Client: Which surface does my 78-residue minibinder cover on its target, a DUF86 domain-containing protein from Sphingobium?

The target sequence is: MRIADRDANRLELILQLIADIERRLATMTIEMFLADRDERDLTAYRLATIGEETRQLSDALKNRHDLPWIQIYGMRNVVFHDYVSVDPDLIWGVAKSRLAALEAMCRAELDQHPS

The starting binder is: MTEEKFKEVYKKAKKFKKGVLAGALTTDQVFYGGFVYVNYLKMMANDKTLPKEVREKSQKLVDELNKVGKAYDERQRQ

Consultant: It covers a mostly helical surface with adjoining loops. The binder's second helix lies across the target's nonpolar I70, M75, V78, L90 and V94, with charged R76, D87 and R98 nearby. Its third helix meets the target between D59 and Q71. All effects on binding here, like the structures, are computed and would take experiments to confirm.

Client: What happens with F to S at position 35 of the binder? F35, in the second helix, rests against the target's G74, M75, V78, L90 and V94.

Consultant: That candidate ranks far worse than the start, which remains the running best. No reliable bound arrangement emerges. Small, polar serine probably cannot cover this hydrophobic patch.

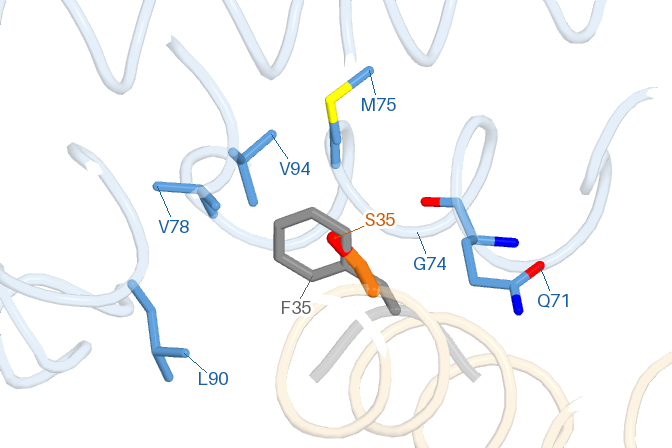
F to S at position 35, with the old side chain gray, the new one orange and target residues, including M75, V78 and L90, blue. These views use one predicted model apiece and draw its polar contacts as dashes; the text goes by what most predictions agree on, which may be fewer bonds.

Client: And Y to K at position 40? This second-helix tyrosine lies against the target's D87 and L90.

Consultant: The ranking is about level, so Y40 stays. Lysine only grazes those residues, suggesting that the ring's packing contributes little here.

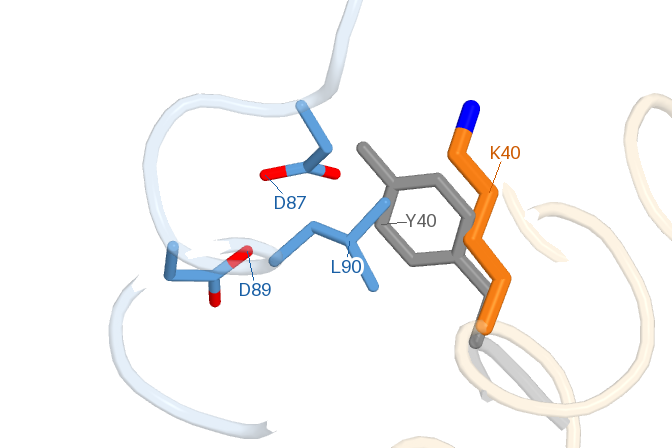
Y to K at position 40, beside target D87, D89 and L90.

Client: Suppose the ring on the target's hydrophobic patch becomes a different ring, with F to H at position 35?

Consultant: This is computed to be strongly unfavorable, and F35 is kept. The binder cannot be placed with confidence. Histidine is smaller and more polar, so the patch seems to need a hydrophobic partner, beyond just a ring.

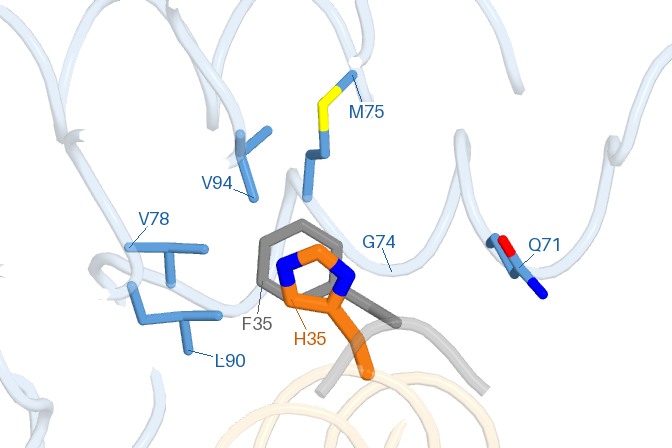
F to H at position 35, among target M75, V78, L90 and V94.

Client: What about F to E at position 31, where the second helix touches the target's I70 and Y73?

Consultant: It ranks better and becomes the running best. Glutamate keeps both contacts and adds a salt bridge to target R76. Its carbon stem can pack while its tip meets the positive charge, which plausibly helps in this design.

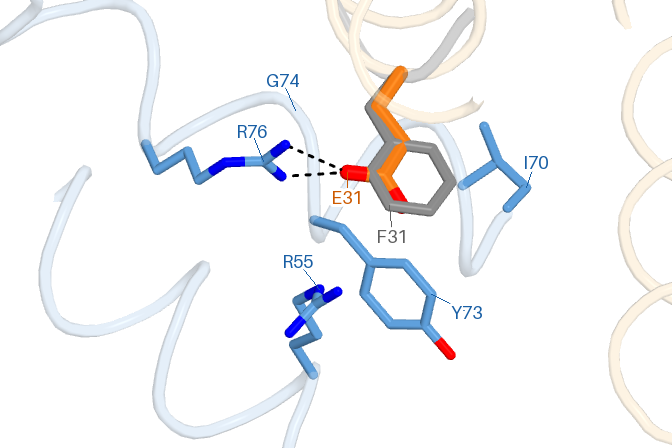
F to E at position 31, near target I70, Y73 and R76.

Client: From there, how does E to L at position 31 fare, replacing that partner of target R76?

Consultant: Leucine ranks far worse, so E31 stays. It touches the target's I70, Y73 and N77 but makes no salt bridge, while binder Y32 trades target N77 for D82. Losing the polar partner and rearranging the neighbor may both contribute.

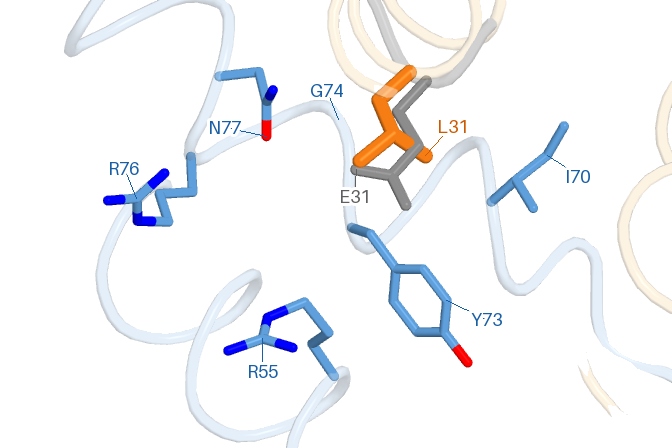
E to L at position 31, with target I70, Y73, R76 and N77.

Client: Take V to L at position 38 together with M to K at position 43. In the second helix, V38 touches target Q71, and M43 touches target D89 and L90.

Consultant: The pair is computed to be highly unfavorable and is dropped. L38 still meets Q71, and K43 forms salt bridges with target D87 and D89 while touching L90. However, binder F35 loses target L90, and binder N39 loses target V94. Lost packing may outweigh the new charge pairs, though this candidate cannot separate the substitutions.

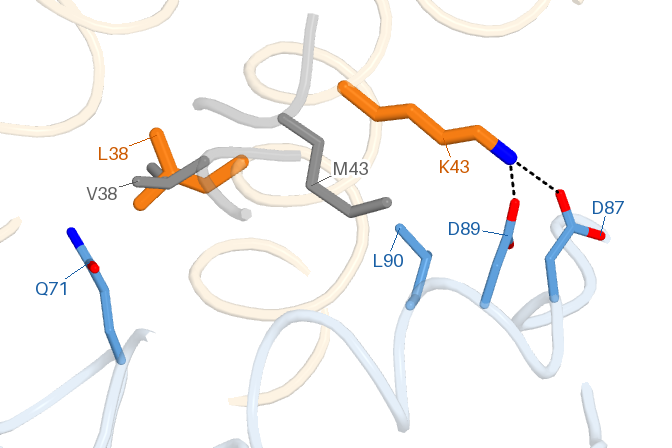
V to L at position 38 and M to K at position 43, with target Q71, D87, D89 and L90.

Client: How about E to Q at position 31 with V to Y at position 38? The old residues contact target I70, Y73 and R76, and target Q71, respectively.

Consultant: They rank about the same as the running best, and neither is adopted. Q31 keeps the packing and hydrogen bonds to R76, while Y38 reaches target P68 as well as Q71. Elsewhere, binder V36 gains target L90 and binder N66 loses its hydrogen bond to Q71, among other shifts that may cancel out.

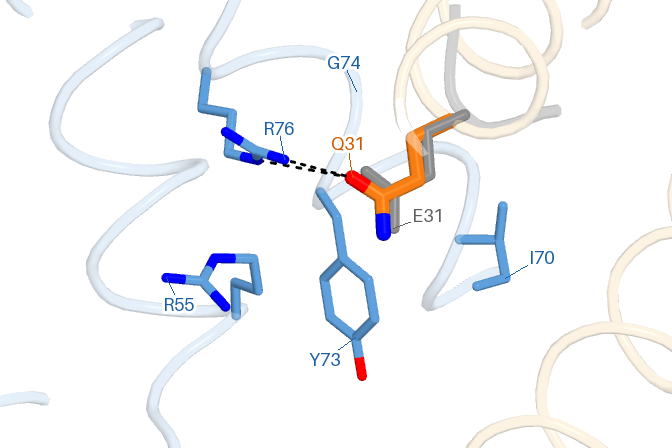
E to Q at position 31, beside target I70, Y73 and R76.

Client: What does G to A at position 34 do? That glycine hardly reaches target Q71.

Consultant: The substitution is computed to be favorable and joins E31 in the running best. The added methyl group rests against Q71. Alanine also favors helices more than glycine does, so it may steady the second helix.

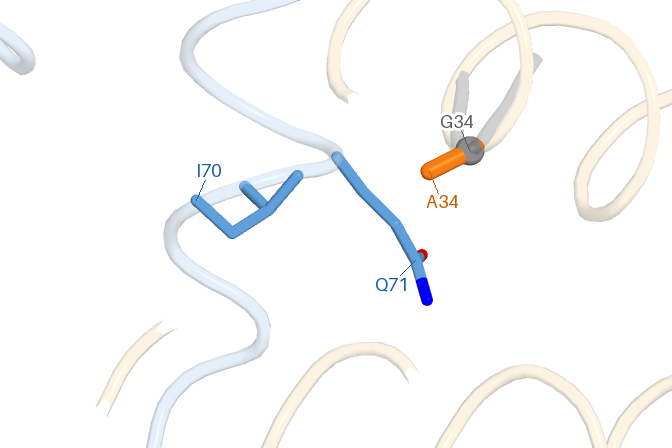
G to A at position 34, near target I70 and Q71.

Client: And V to L at position 38 alone, where valine sits against target Q71?

Consultant: It ranks far worse, so V38 remains. Leucine still touches Q71, and binder E31 even gains a salt bridge to target R55. These contacts don't explain the drop, but leucine alone could account for the earlier pair's result.

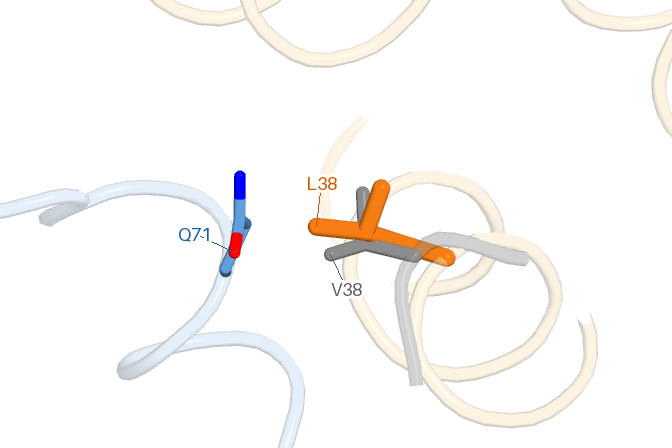
V to L at position 38, next to target Q71.

Client: With A34 present, what about E to F at position 31, restoring the ring where glutamate meets target I70, Y73 and R76?

Consultant: The ranking hardly moves, and E31 is retained. Phenylalanine keeps I70 and Y73, but neither it nor binder D28 now pairs with R76. Instead D28 hydrogen bonds to target N77, and binder Y32 gains target V78 and D82. These may compensate, so glutamate's advantage seems to depend on its surroundings.

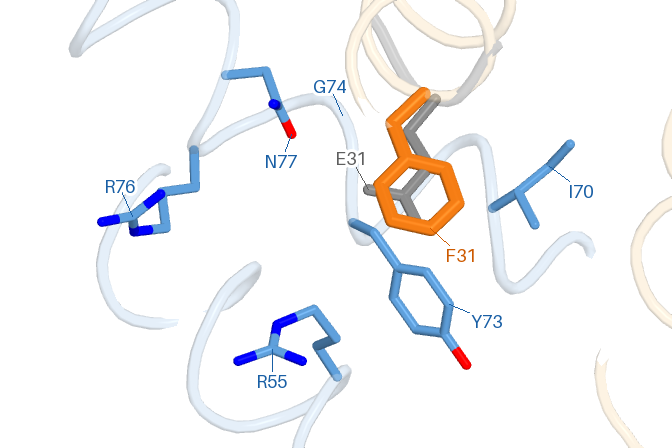
E to F at position 31, with target I70, Y73, R76 and N77.

Client: Consider G to L at position 33 plus N to S at position 39, both in the second helix. G33 has no stable contact, and N39 touches target L90 and V94.

Consultant: Together they rank better, and both enter the running best. L33 reaches V84 in a target loop, while S39 keeps L90 and hydrogen bonds to target R98. Binder A34 loses its contact with target Q71. The hydrophobic contact, the hydrogen bond or a firmer helix could each help, so neither substitution gets sole credit.

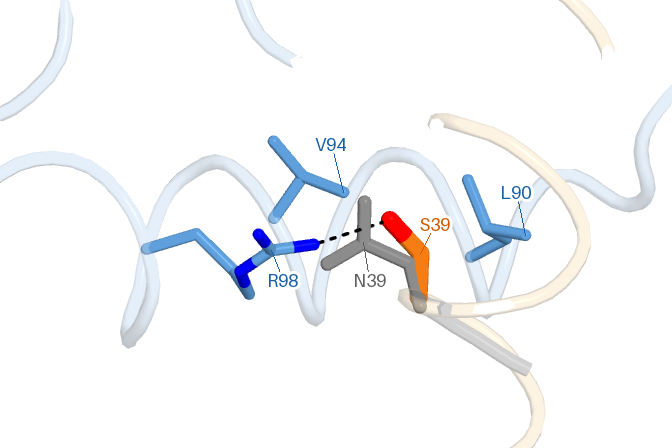
N to S at position 39, among target L90, V94 and R98.

Client: What if the valine against target Q71 becomes charged, with V to E at position 38?

Consultant: That is computed to be unfavorable, and valine stays. Glutamate touches Q71 and hydrogen bonds to it, and binder A34 regains Q71 too. The contacts offer no clear cause, though partly shielding a charge from water may cost more than the bond returns.

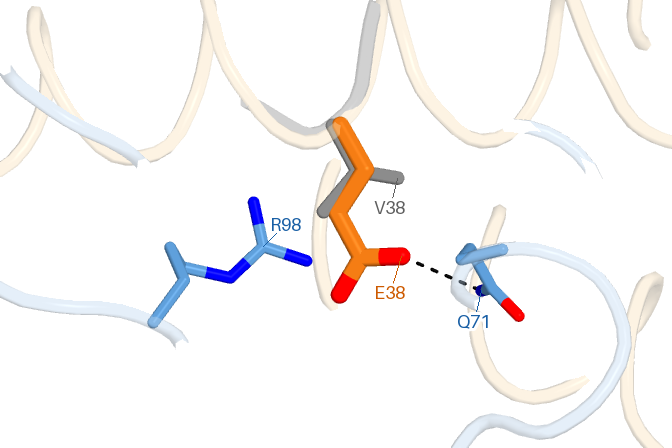
V to E at position 38, with target Q71 and R98.

Client: In the binder's third helix, Y72 leans on target I70. How does Y to I at position 72 rank?

Consultant: About equally, leaving the running best unchanged. Isoleucine makes no lasting contact with the target, which suggests the tyrosine's contact is dispensable.

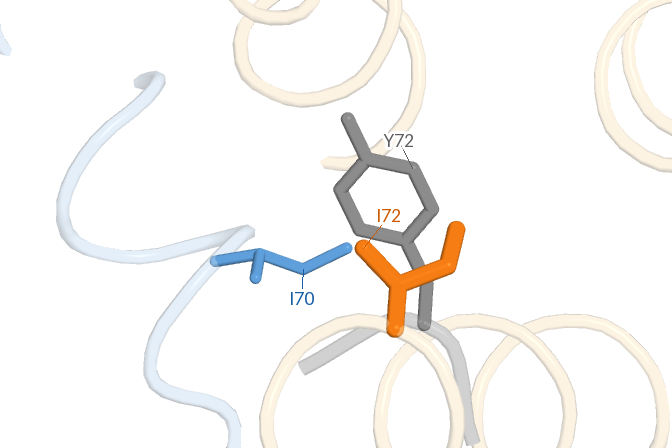
Y to I at position 72, near target I70.

Client: And Q to K at position 29 with F to V at position 35? Q29, in the second helix, touches target Y83, while F35 covers target Q71, G74, M75, V78, L90 and V94.

Consultant: This candidate ranks far worse and is set aside. K29 has no steady partner, and V35 reaches only Q71 and G74. Binder S39, Y40 and M43 also lose contacts. An uncovered hydrophobic patch would fit the other results at position 35, although K29 may share the blame.

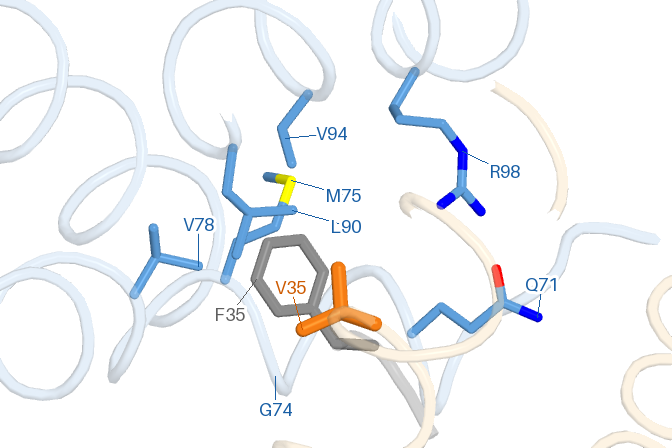
F to V at position 35, with target Q71, G74, M75, V78, L90 and V94.

Client: What of K to H at position 5 with E to N at position 31? K5, in the first helix, forms a salt bridge with target D87, and E31 meets target I70, Y73 and R76.

Consultant: The combination is computed to be unfavorable, so neither is kept. H5 only brushes D87, and N31 keeps its packing but misses R76, while binder A34 gains target I70. Asparagine may be too short to reach the arginine, but either lost interaction could matter.

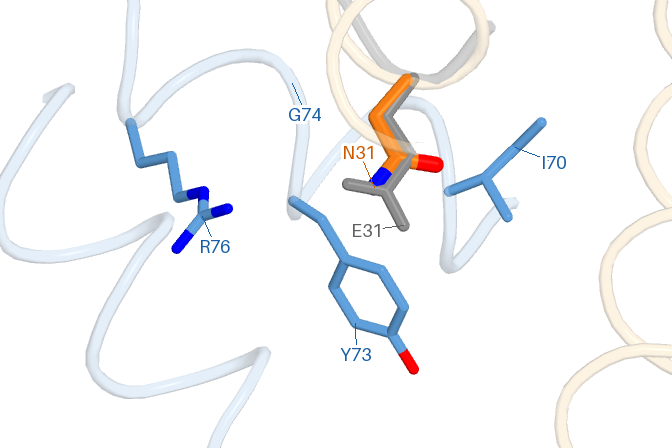
E to N at position 31, beside target I70, Y73 and R76.

Client: How does E to Q at position 31 do alone, at that same site against target I70, Y73 and R76?

Consultant: It is computed to be roughly neutral, and E31 stays. Glutamine preserves the packing and replaces the salt bridge with a hydrogen bond to R76, so a full negative charge appears unnecessary.

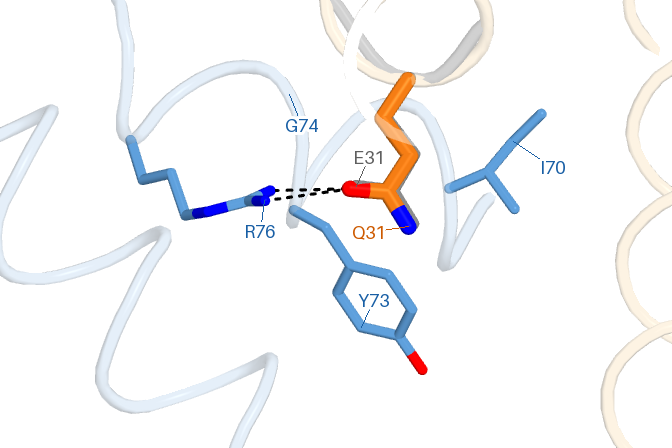
E to Q at position 31, near target I70, Y73 and R76.

Client: Which design is best overall?

Consultant: The best is this sequence: MTEEKFKEVYKKAKKFKKGVLAGALTTDQVEYLAFVYVSYLKMMANDKTLPKEVREKSQKLVDELNKVGKAYDERQRQ

It carries F to E at position 31, G to L at position 33, G to A at position 34 and N to S at position 39. It ranks far better than the start, with a confidently predicted interface.

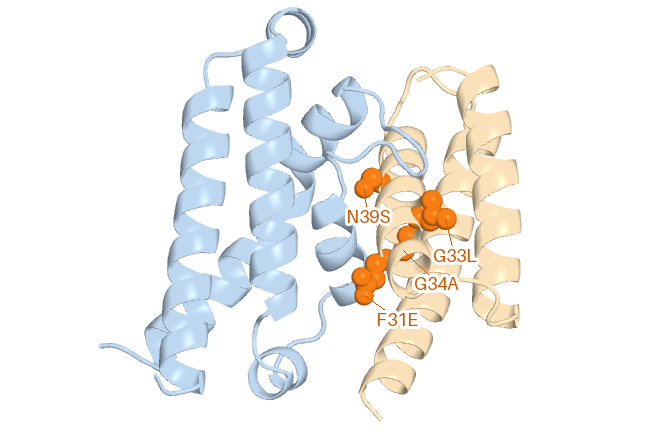
The whole final complex, with the target pale blue, the binder pale orange and side chains that differ from the start as orange spheres.

Client: So what does this target want from a binder?

Consultant: The predictions favor an interface carried by the binder's second helix, with a large hydrophobic ring at position 35 covering target M75, V78, L90 and V94. At position 31 they favor glutamate or glutamine, long enough to pack and reach target R76, although phenylalanine ties in one setting. They also favor alanine at 34, and leucine at 33 together with serine at 39, facing target V84 and R98. Valine suits position 38, with tyrosine tolerated alongside binder Q31, while positions 40 and 72 accept the replacements tried.

They argue against small or polar residues at 35, leucine at 31, and leucine or glutamate at 38. An added salt bridge or hydrogen bond does not guarantee better predicted binding, so judge each alongside the packing that the binder keeps.